Side-chain replacements in a minibinder for a Duganella protein

The target, a DUF1311 domain-containing protein from Duganella or possibly one domain of it: MRQTPRDVLPINHIRRASCIAMFLTSLVPGFSFGADECDKSFPDHMSEVQCINQLNKKLDDELNIAYKAALVVRPEKDQWDIRKNSEQLRKSQRAWLKFKEENCALIGGLEGGSNLSVSEFDSRCLQEETIARTKFLRRIANGEFGG

The starting binder, 94 residues long: MEVVKKNFLPLLKALEEVDPEDDFGIENEFRRLKFILRAFEPQIEFIENGGKEFEELDEEEIKALKEIFTVVGKFLEEGQSFEESLKELRAILN

Modelled complex:
């Protein structure tokens, strides 16, 4: 009697859920891009923070270039100009910025601990989000979402 | 004030160079400032709970960090203008 519920329900469900979870974690392909520049030994905590800030600045500069290019893309159809696409992109970019901060703070908190260093997950999350957003903005700038 | 100025004067300069019409660029720089400030939170908590740490922040530096936190919150959460926020940051850092 007891073996039937054990064999059917908990083990199979947990293993399938674990496979789904591992599939989701493999959706972070930007993990290797530029992520190792500050993944090294530092003489003190603030030297690590400064390296991460410099890397984040470089990535933000690339993002800003892509954002400005996406803002000026012109739709071929005047019907879609009624939606004021550049205004909508500006709203989307501001919303993304808030999402990035909150989501990466969540990830940094889930890593946890009482150490005094910048959380690797928080900083890596910020970098990966910025890289992915830059790719998205470049797709807009290249006309990949319309004619 | 050496630790605070080393870490935050470059960020203040970046804020002074942002196009004042670039609302995304301005907010992004304040969120970068917030990120660096958060790196100091564990050190401040440790010292205020009676701890001694490697790069010990003095009382003036802790006060300055808390004041910078306050200005960032005024801008990001309470709607304080960019110009007023920049003026307050200058007063803390210069």
């Amino acid at each position: 009697m007891r073996q039937t519920p054990r064999d059917v329900l908990p083990i199979n469900h947990i293993r399938r859920a674990s496979c789904i979870a591992m599939f989701l974690t493999s959706l972070v392909p930007g993990f290797s891009f530029g992520a190792d520049e500050c993944d090294k030994s530092f003489p003190d905590h603030m030297s690590e923070v400064q390296c991460i800030n410099q890397l984040n600045k470089k990535l933000d500069d690339e993002l800003n270039i892509a954002y400005k290019a996406a803002l000026v893309v012109r739709p071929e159809k005047d019907q879609w100009d009624i939606r004021k696409n550049s205004e909508q992109l500006r709203k989307s970019q501001r919303a993304w910025l808030k999402f990035k901060e909150e989501n990466c703070a969540l990830i940094g908190g889930l890593e946890g601990g009482s150490n005094l260093s910048v959380s690797e997950f928080d900083s890596r999350c910020l970098q990966e989000e910025t890289i992915a957003r830059t790719k998205f903005l470049r797709r807009i700038a290249n006309g990949e979402f319309g004619g | 004030m050496e630790v605070v100025k080393k870490n935050f004067l470059p960020l203040l300069k970046a804020l002074e160079e942002v196009d004042p019409e670039d609302d995304f660029g301005i907010e992004n720089e304040f969120r970068r400032l917030k990120f660096i400030l958060r790196a100091f939170e564990p050190q401040i908590e440790f010292i205020e709970n009676g701890g001694k740490e490697f790069e010990e922040l003095d009382e003036e530096e802790i006060k300055a960090l808390k004041e910078i936190f306050t200005v960032v919150g005024k801008f990001l959460e309470e709607g304080q203008s960019f110009e007023e926020s920049l003026k307050e940051l200058r007063a803390i850092l210069n």

The site is mostly helical. The binder's second helix runs from target Tyr67, Arg94 and Leu97, past the charged Asp60 and Glu101, to the nonpolar Met46, Val49 and Ile52. All structures and outcomes here are model predictions, untested by experiment. Each step alters the parent sequence, meaning the best design so far, and is compared with it.

Step 1. Binder Phe24 lies against target Leu63, Tyr67, Gln93, Arg94, Trp96 and Leu97. Does p.Phe24Tyr strengthen the modelled hold on the target? Prediction: no, binding stays roughly where it was, and the parent sequence stands. Tyr24 hydrogen-bonds to target Asn64 but leaves Leu63 and Trp96, so the new polar contact may only offset lost packing.

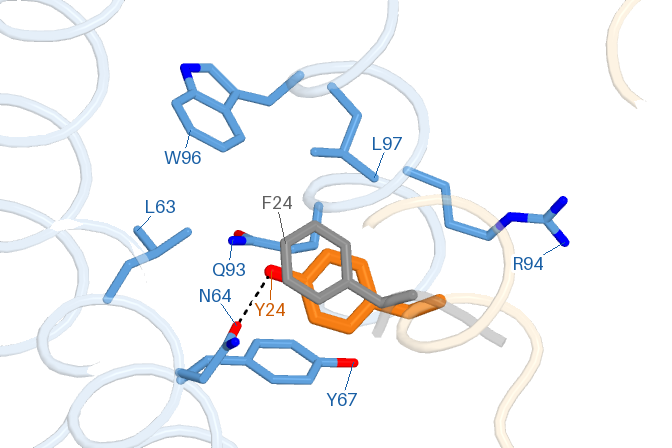
The p.Phe24Tyr replacement near target Asn64, Tyr67 and Leu97, with the old side chain gray, the new one orange and target residues blue. These views use one predicted model apiece and draw its polar contacts as dashes; the discussion ignores those that don't recur across predictions.

Step 2. Binder Lys6 grazes target Gln50, Phe24 sits by Tyr67 and Leu97, and Phe35 rests on Ile52, Val118, Ser123 and Leu126. True or false: p.Lys6Ala + p.Phe24His + p.Phe35Ile binds less tightly than the parent sequence in the model. Prediction: true, and the variant is dropped. The binder shifts position. His24 hydrogen-bonds to target Gln93 but loses Leu63, Arg94 and Trp96, while Ile35 keeps only Leu126 of its old partners. Giving up large nonpolar rings plausibly costs packing, though no replacement can be blamed individually.

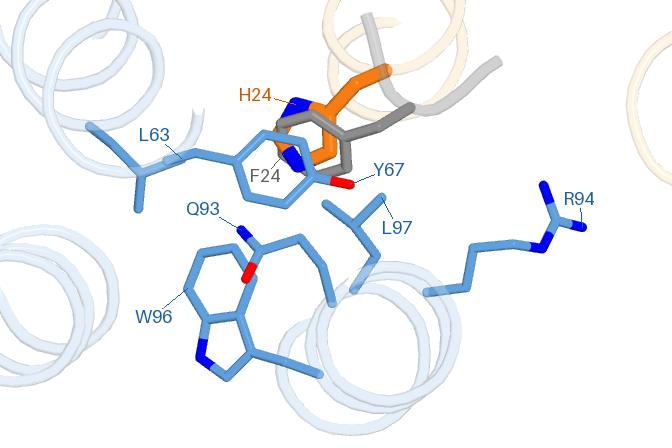
The p.Phe24His replacement with target Tyr67, Gln93 and Leu97.

Step 3. Binder Leu11 brushes target Asn53, Arg32 hydrogen-bonds to Asn53 and pairs with Asp60, and Ala39 touches Val49. Should I prioritize p.Leu11Asn + p.Arg32Leu + p.Ala39Leu for making? Prediction: yes, binding rises, and all three enter the parent sequence. Leu39 reaches target Ile52 as well as Val49, and its backbone hydrogen-bonds to His45. Leu32 rests against Asp60 without a salt bridge, Asn11 has no lasting contact, and binder Asn7 now bonds to target Asn53. Fuller coverage of the nonpolar patch is a plausible cause, but the credit belongs to the set.

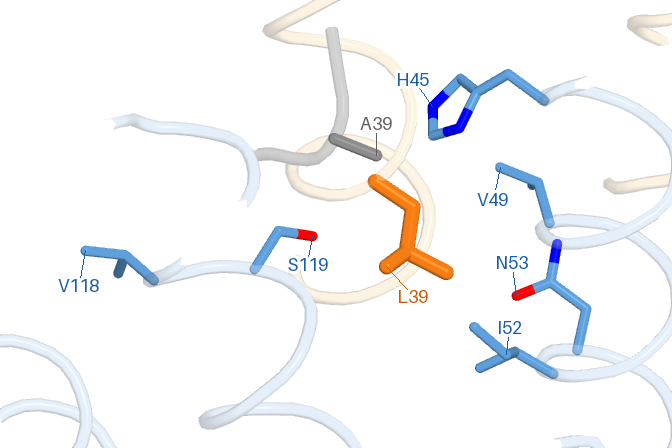
The p.Ala39Leu replacement with target His45, Val49 and Ile52.

Step 4. Binder Leu32 meets target Asp60, Ile36 meets Asn53, and Phe40 covers Met46 and Val49. Does p.Leu32Ile + p.Ile36Met + p.Phe40Leu tighten the computed grip? Prediction: no, binding gets weaker, so the parent sequence stays. Each position keeps its partners, and Met36 adds target Val49. However, binder Asn7 and Glu45 lose their hydrogen bonds to target Asn53 and Asn115. Side chains of similar chemistry but different shape may seat the helix less well.

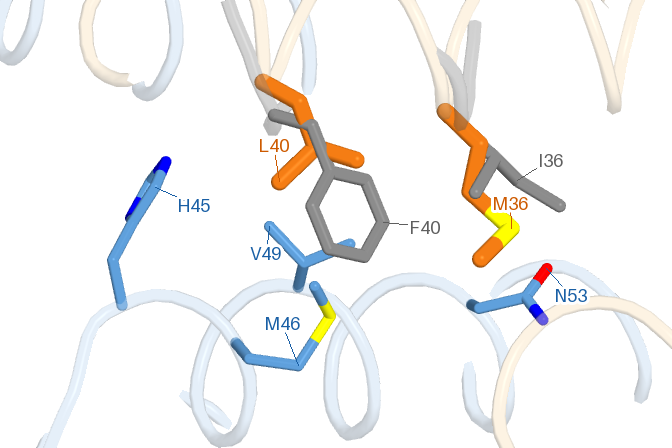
The p.Phe40Leu and p.Ile36Met replacements with target Met46, Val49 and Asn53.

Step 5. Binder Phe35 now contacts target Ile52, Asp122, Ser123 and Leu126. True or false: p.Phe35Tyr is predicted to bind less tightly than the parent sequence. Prediction: false, it binds more tightly, and Tyr35 is carried forward. It keeps target Leu126, leaves the other partners, and both touches and hydrogen-bonds to Glu101. This replacement comes alone, so the gain is its own. Tyrosine probably suits a spot where its ring can meet a leucine and its hydroxyl a carboxylate.

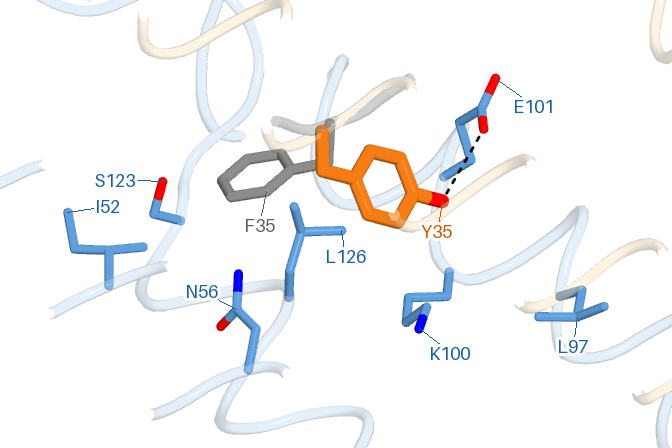
The p.Phe35Tyr replacement with target Glu101 and Leu126.

Step 6. Binder Ala14 has no regular partner, Leu32 touches target Asp60, and Lys34 forms a salt bridge with Glu101. Should I put p.Ala14Ser + p.Leu32Arg + p.Lys34Phe high on my list? Prediction: no, binding falls sharply, and the variant is set aside. Ser14 hydrogen-bonds to target Lys57. Arg32 regains its salt bridge to Asp60 but sits near the like-charged Lys57, and Phe34 scarcely reaches Glu101. The lost lysine pairing and the repulsion could both contribute.

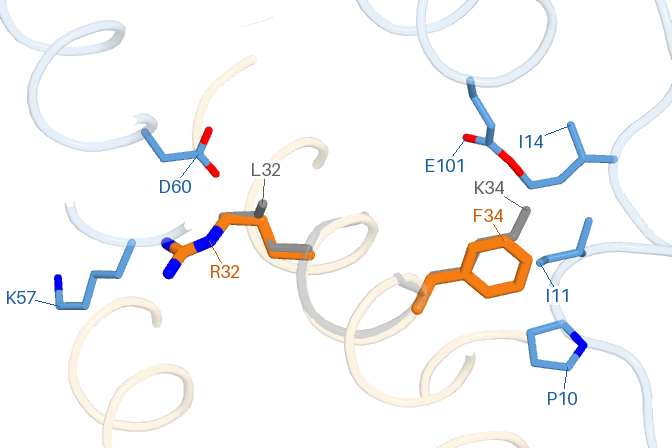
The p.Leu32Arg and p.Lys34Phe replacements with target Lys57, Asp60 and Glu101, the old binder overlaid on the new pose.

Step 7. Binder Asn11 makes no lasting contact, while Tyr35 engages target Glu101 and Leu126. Does p.Asn11Leu + p.Tyr35Glu strengthen modelled binding? Prediction: no, binding gets much weaker, and neither replacement is kept. Leu11 only brushes target Asn53. Glu35 pairs with Lys100 and still touches Leu126, but the bond to Glu101 is gone. Since Leu11 restores a starting residue, Glu35 is the likelier cause: it removes the ring and puts negative charge near a target glutamate.

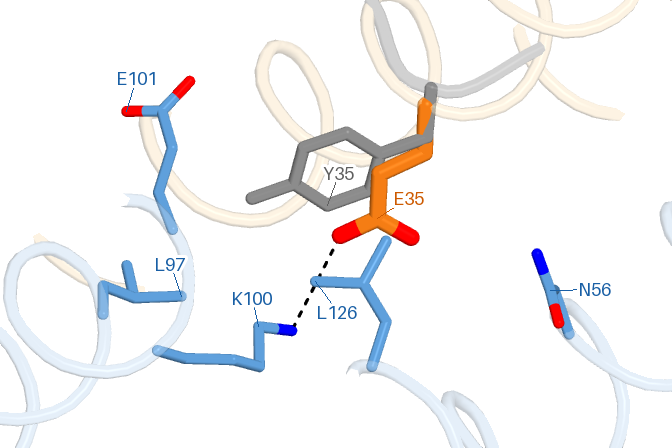
The p.Tyr35Glu replacement with target Lys100, Glu101 and Leu126.

Step 8. In a binder loop, Glu56 hydrogen-bonds to the backbone of target His45 and Met46, despite lying near the like-charged Asp44, and Leu57 touches Met46. True or false: p.Glu56Tyr + p.Leu57Lys has lower computed affinity than the parent sequence. Prediction: true, by a wide margin, so the parent sequence stands. The model cannot place this variant reliably, leaving no new contacts to interpret. Losing the backbone hydrogen bonds, the nonpolar contact or both may be responsible.

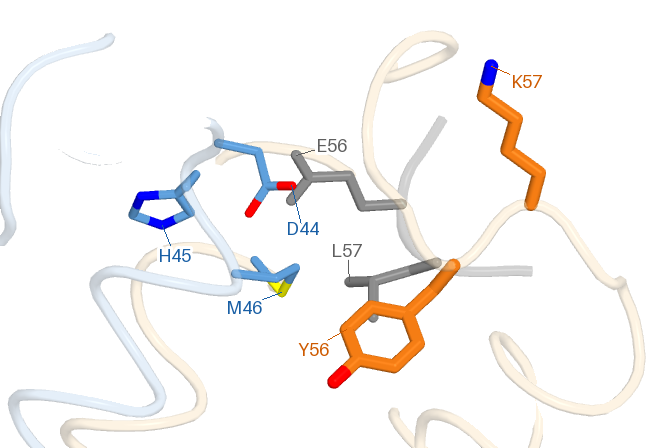
The p.Glu56Tyr and p.Leu57Lys replacements with target Asp44, His45 and Met46, overlaid on the earlier design's pose.

Step 9. Binder Phe24 contacts target Tyr67, Gln93, Arg94 and Leu97, while Gly25 has no steady partner. Should I prioritize p.Phe24Tyr + p.Gly25Leu? Prediction: yes, binding rises, and both join the parent sequence. Tyr24 adds target Arg90 and a hydrogen bond to Gln93, and Leu25 leans on Tyr67. Binder Asp22 now hydrogen-bonds to Tyr67 and touches Arg90. Tyr24 alone made little difference in step 1, which suggests a role for Leu25, a better helix former than glycine. The parent sequence has changed since then, however, and Leu25 is never tried alone.

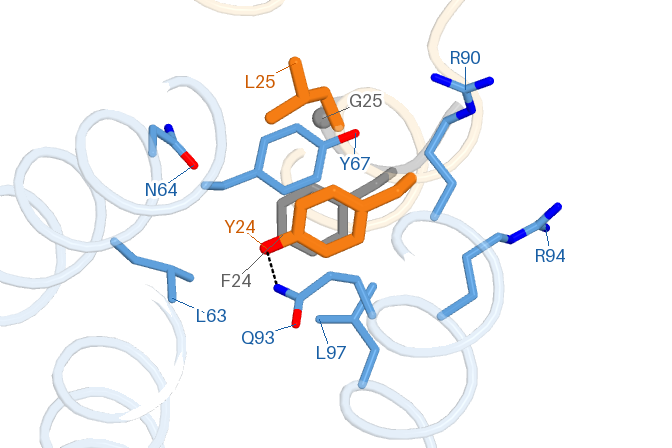
The p.Phe24Tyr and p.Gly25Leu replacements with target Tyr67, Arg90 and Gln93.

Step 10. Neither Arg38 nor Phe46 of the binder touches the target consistently. Does p.Arg38Gln + p.Phe46Leu improve the modelled hold? Prediction: no, binding stays about level, and the parent sequence is retained. Gln38 hydrogen-bonds to the backbone of target Glu120 and Phe121, and Leu46 meets Leu116. These contacts may be too peripheral to add much.

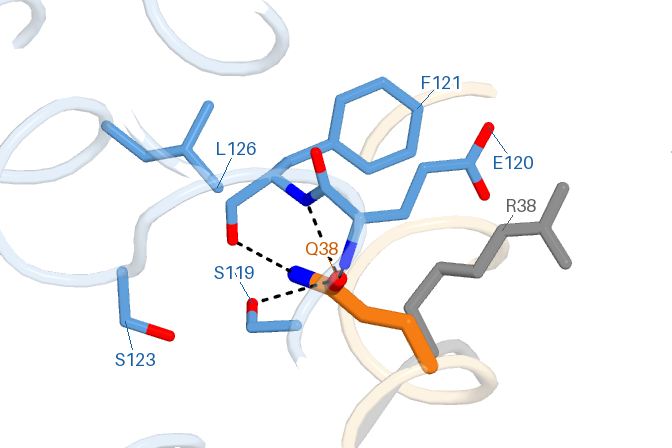
The p.Arg38Gln replacement with target Glu120 and Phe121.

Step 11. Binder Leu32 rests on target Asp60, and Arg38 remains without a partner. True or false: p.Leu32Gln + p.Arg38Lys binds less tightly in the model. Prediction: false, binding is roughly equal, and the parent sequence stays. Gln32 keeps the Asp60 contact, so that position apparently need not be nonpolar. Lys38 forms a salt bridge with target Glu120, while binder Glu27 loses one with Lys98, perhaps an even trade.

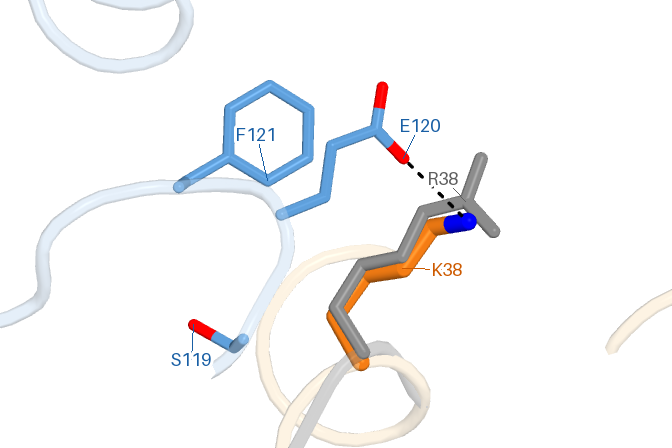
The p.Arg38Lys replacement with target Glu120 and Phe121.

Step 12. Ala14, in the binder's first helix, has no steady target contact. Should I move p.Ala14Ile up the queue? Prediction: no particular reason, as binding is essentially unchanged, and Ala14 stays. Ile14 finds no partner either, so its bulk probably adds nothing to the interface. A hydrogen bond appears between binder Glu29 and target Asn64 without evident benefit.

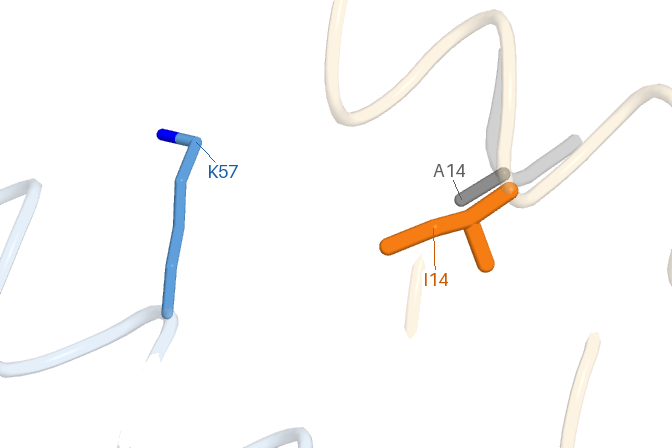
The p.Ala14Ile replacement with target Lys57.

Step 13. Binder Asp22 hydrogen-bonds to target Tyr67, Tyr24 bonds to Gln93 amid extensive packing, and Asn49 has no regular contact. Does p.Asp22Trp + p.Tyr24His + p.Asn49Met strengthen computed binding? Prediction: no, it becomes far weaker, and the variant is discarded. No dependable bound arrangement emerges. Disruption around target Tyr67 is a reasonable guess, and His24 also features in the decline at step 2, though it is never isolated.

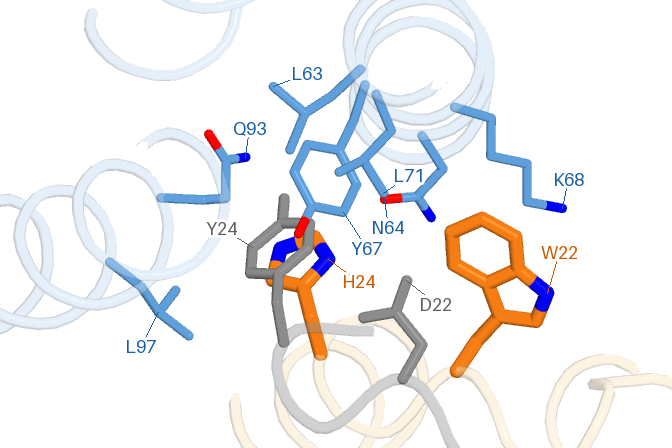
The p.Tyr24His and p.Asp22Trp replacements with target Tyr67, Gln93 and Leu97.

Step 14. Binder Arg38 has no fixed partner, and Pro42 sits against target Leu116. True or false: p.Arg38His + p.Pro42Thr is expected to bind less tightly than the parent sequence. Prediction: false, the two are about equal, and the parent sequence is kept. His38 touches target Glu120 and Phe121, while Thr42 only skims Leu116, Val118 and Ser119. As in steps 10 and 11, new contacts from position 38 bring no net gain, suggesting a tolerant edge.

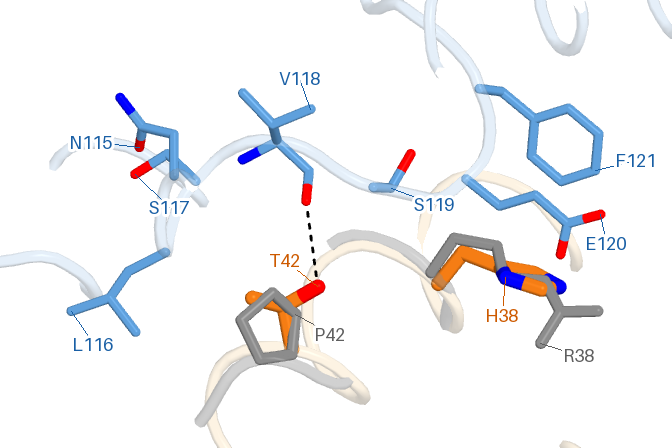
The p.Pro42Thr and p.Arg38His replacements with target Leu116, Glu120 and Phe121.

Step 15. Binder Tyr24 nestles among target Tyr67, Arg90, Gln93, Arg94 and Leu97, while Asn28 hydrogen-bonds to Asp60 and touches Leu97. Should I prioritize p.Tyr24Lys + p.Asn28Arg? Prediction: no, binding falls steeply, and the parent sequence stands. The model finds no trustworthy placement. Lysine would remove the ring and bring positive charge near target Arg90 and Arg94, and arginine may be too long for Asn28's place, but their effects cannot be separated.

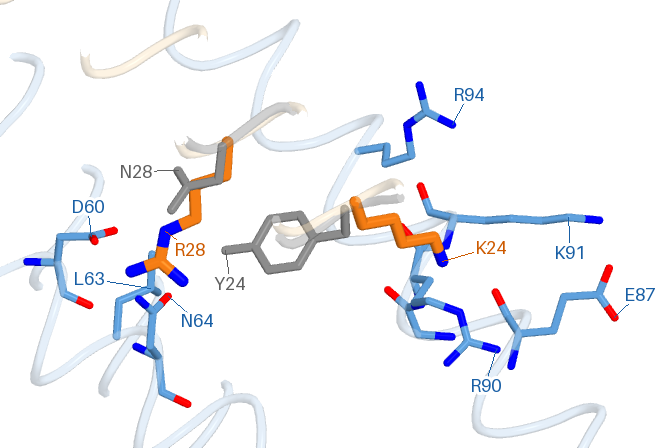
The p.Tyr24Lys and p.Asn28Arg replacements with target Asp60, Arg90 and Arg94, overlaid on the earlier design's pose.

The best design comes from step 9 and carries p.Leu11Asn + p.Phe24Tyr + p.Gly25Leu + p.Arg32Leu + p.Phe35Tyr + p.Ala39Leu. It is predicted to bind far better than the starting binder, with a confidently modelled interface.

Its sequence: MEVVKKNFLPNLKALEEVDPEDDYLIENEFRLLKYILRLFEPQIEFIENGGKEFEELDEEEIKALKEIFTVVGKFLEEGQSFEESLKELRAILN

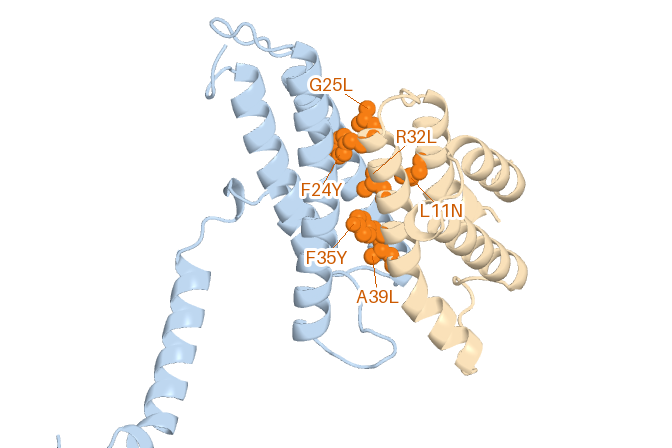
The whole final complex, with the target pale blue, the binder pale orange and side chains that differ from the start as orange spheres.

For this target, the predictions favor a helix with two aromatic anchors. Binder position 24 suits tyrosine or phenylalanine against target Tyr67, Gln93 and Leu97, with Asp22 and Leu25 alongside in the best design. Position 35 suits tyrosine, reaching target Glu101 and Leu126. Leu39 and Phe40 cover the nonpolar patch of target Met46, Val49 and Ile52. Around these, the favored design pairs binder Asp23 and Glu27 with target Arg94, Arg31 and Lys34 with Glu101, and Asn28 with Asp60. Position 32 accepts uncharged leucine or glutamine, while 38 is tolerant and 14 gains nothing from isoleucine.

The predictions argue against histidine or lysine at binder position 24, isoleucine or glutamate at 35, removing Lys34, and replacing Glu56 and Leu57 together. Each warning comes from combined replacements, so the individual blame remains uncertain.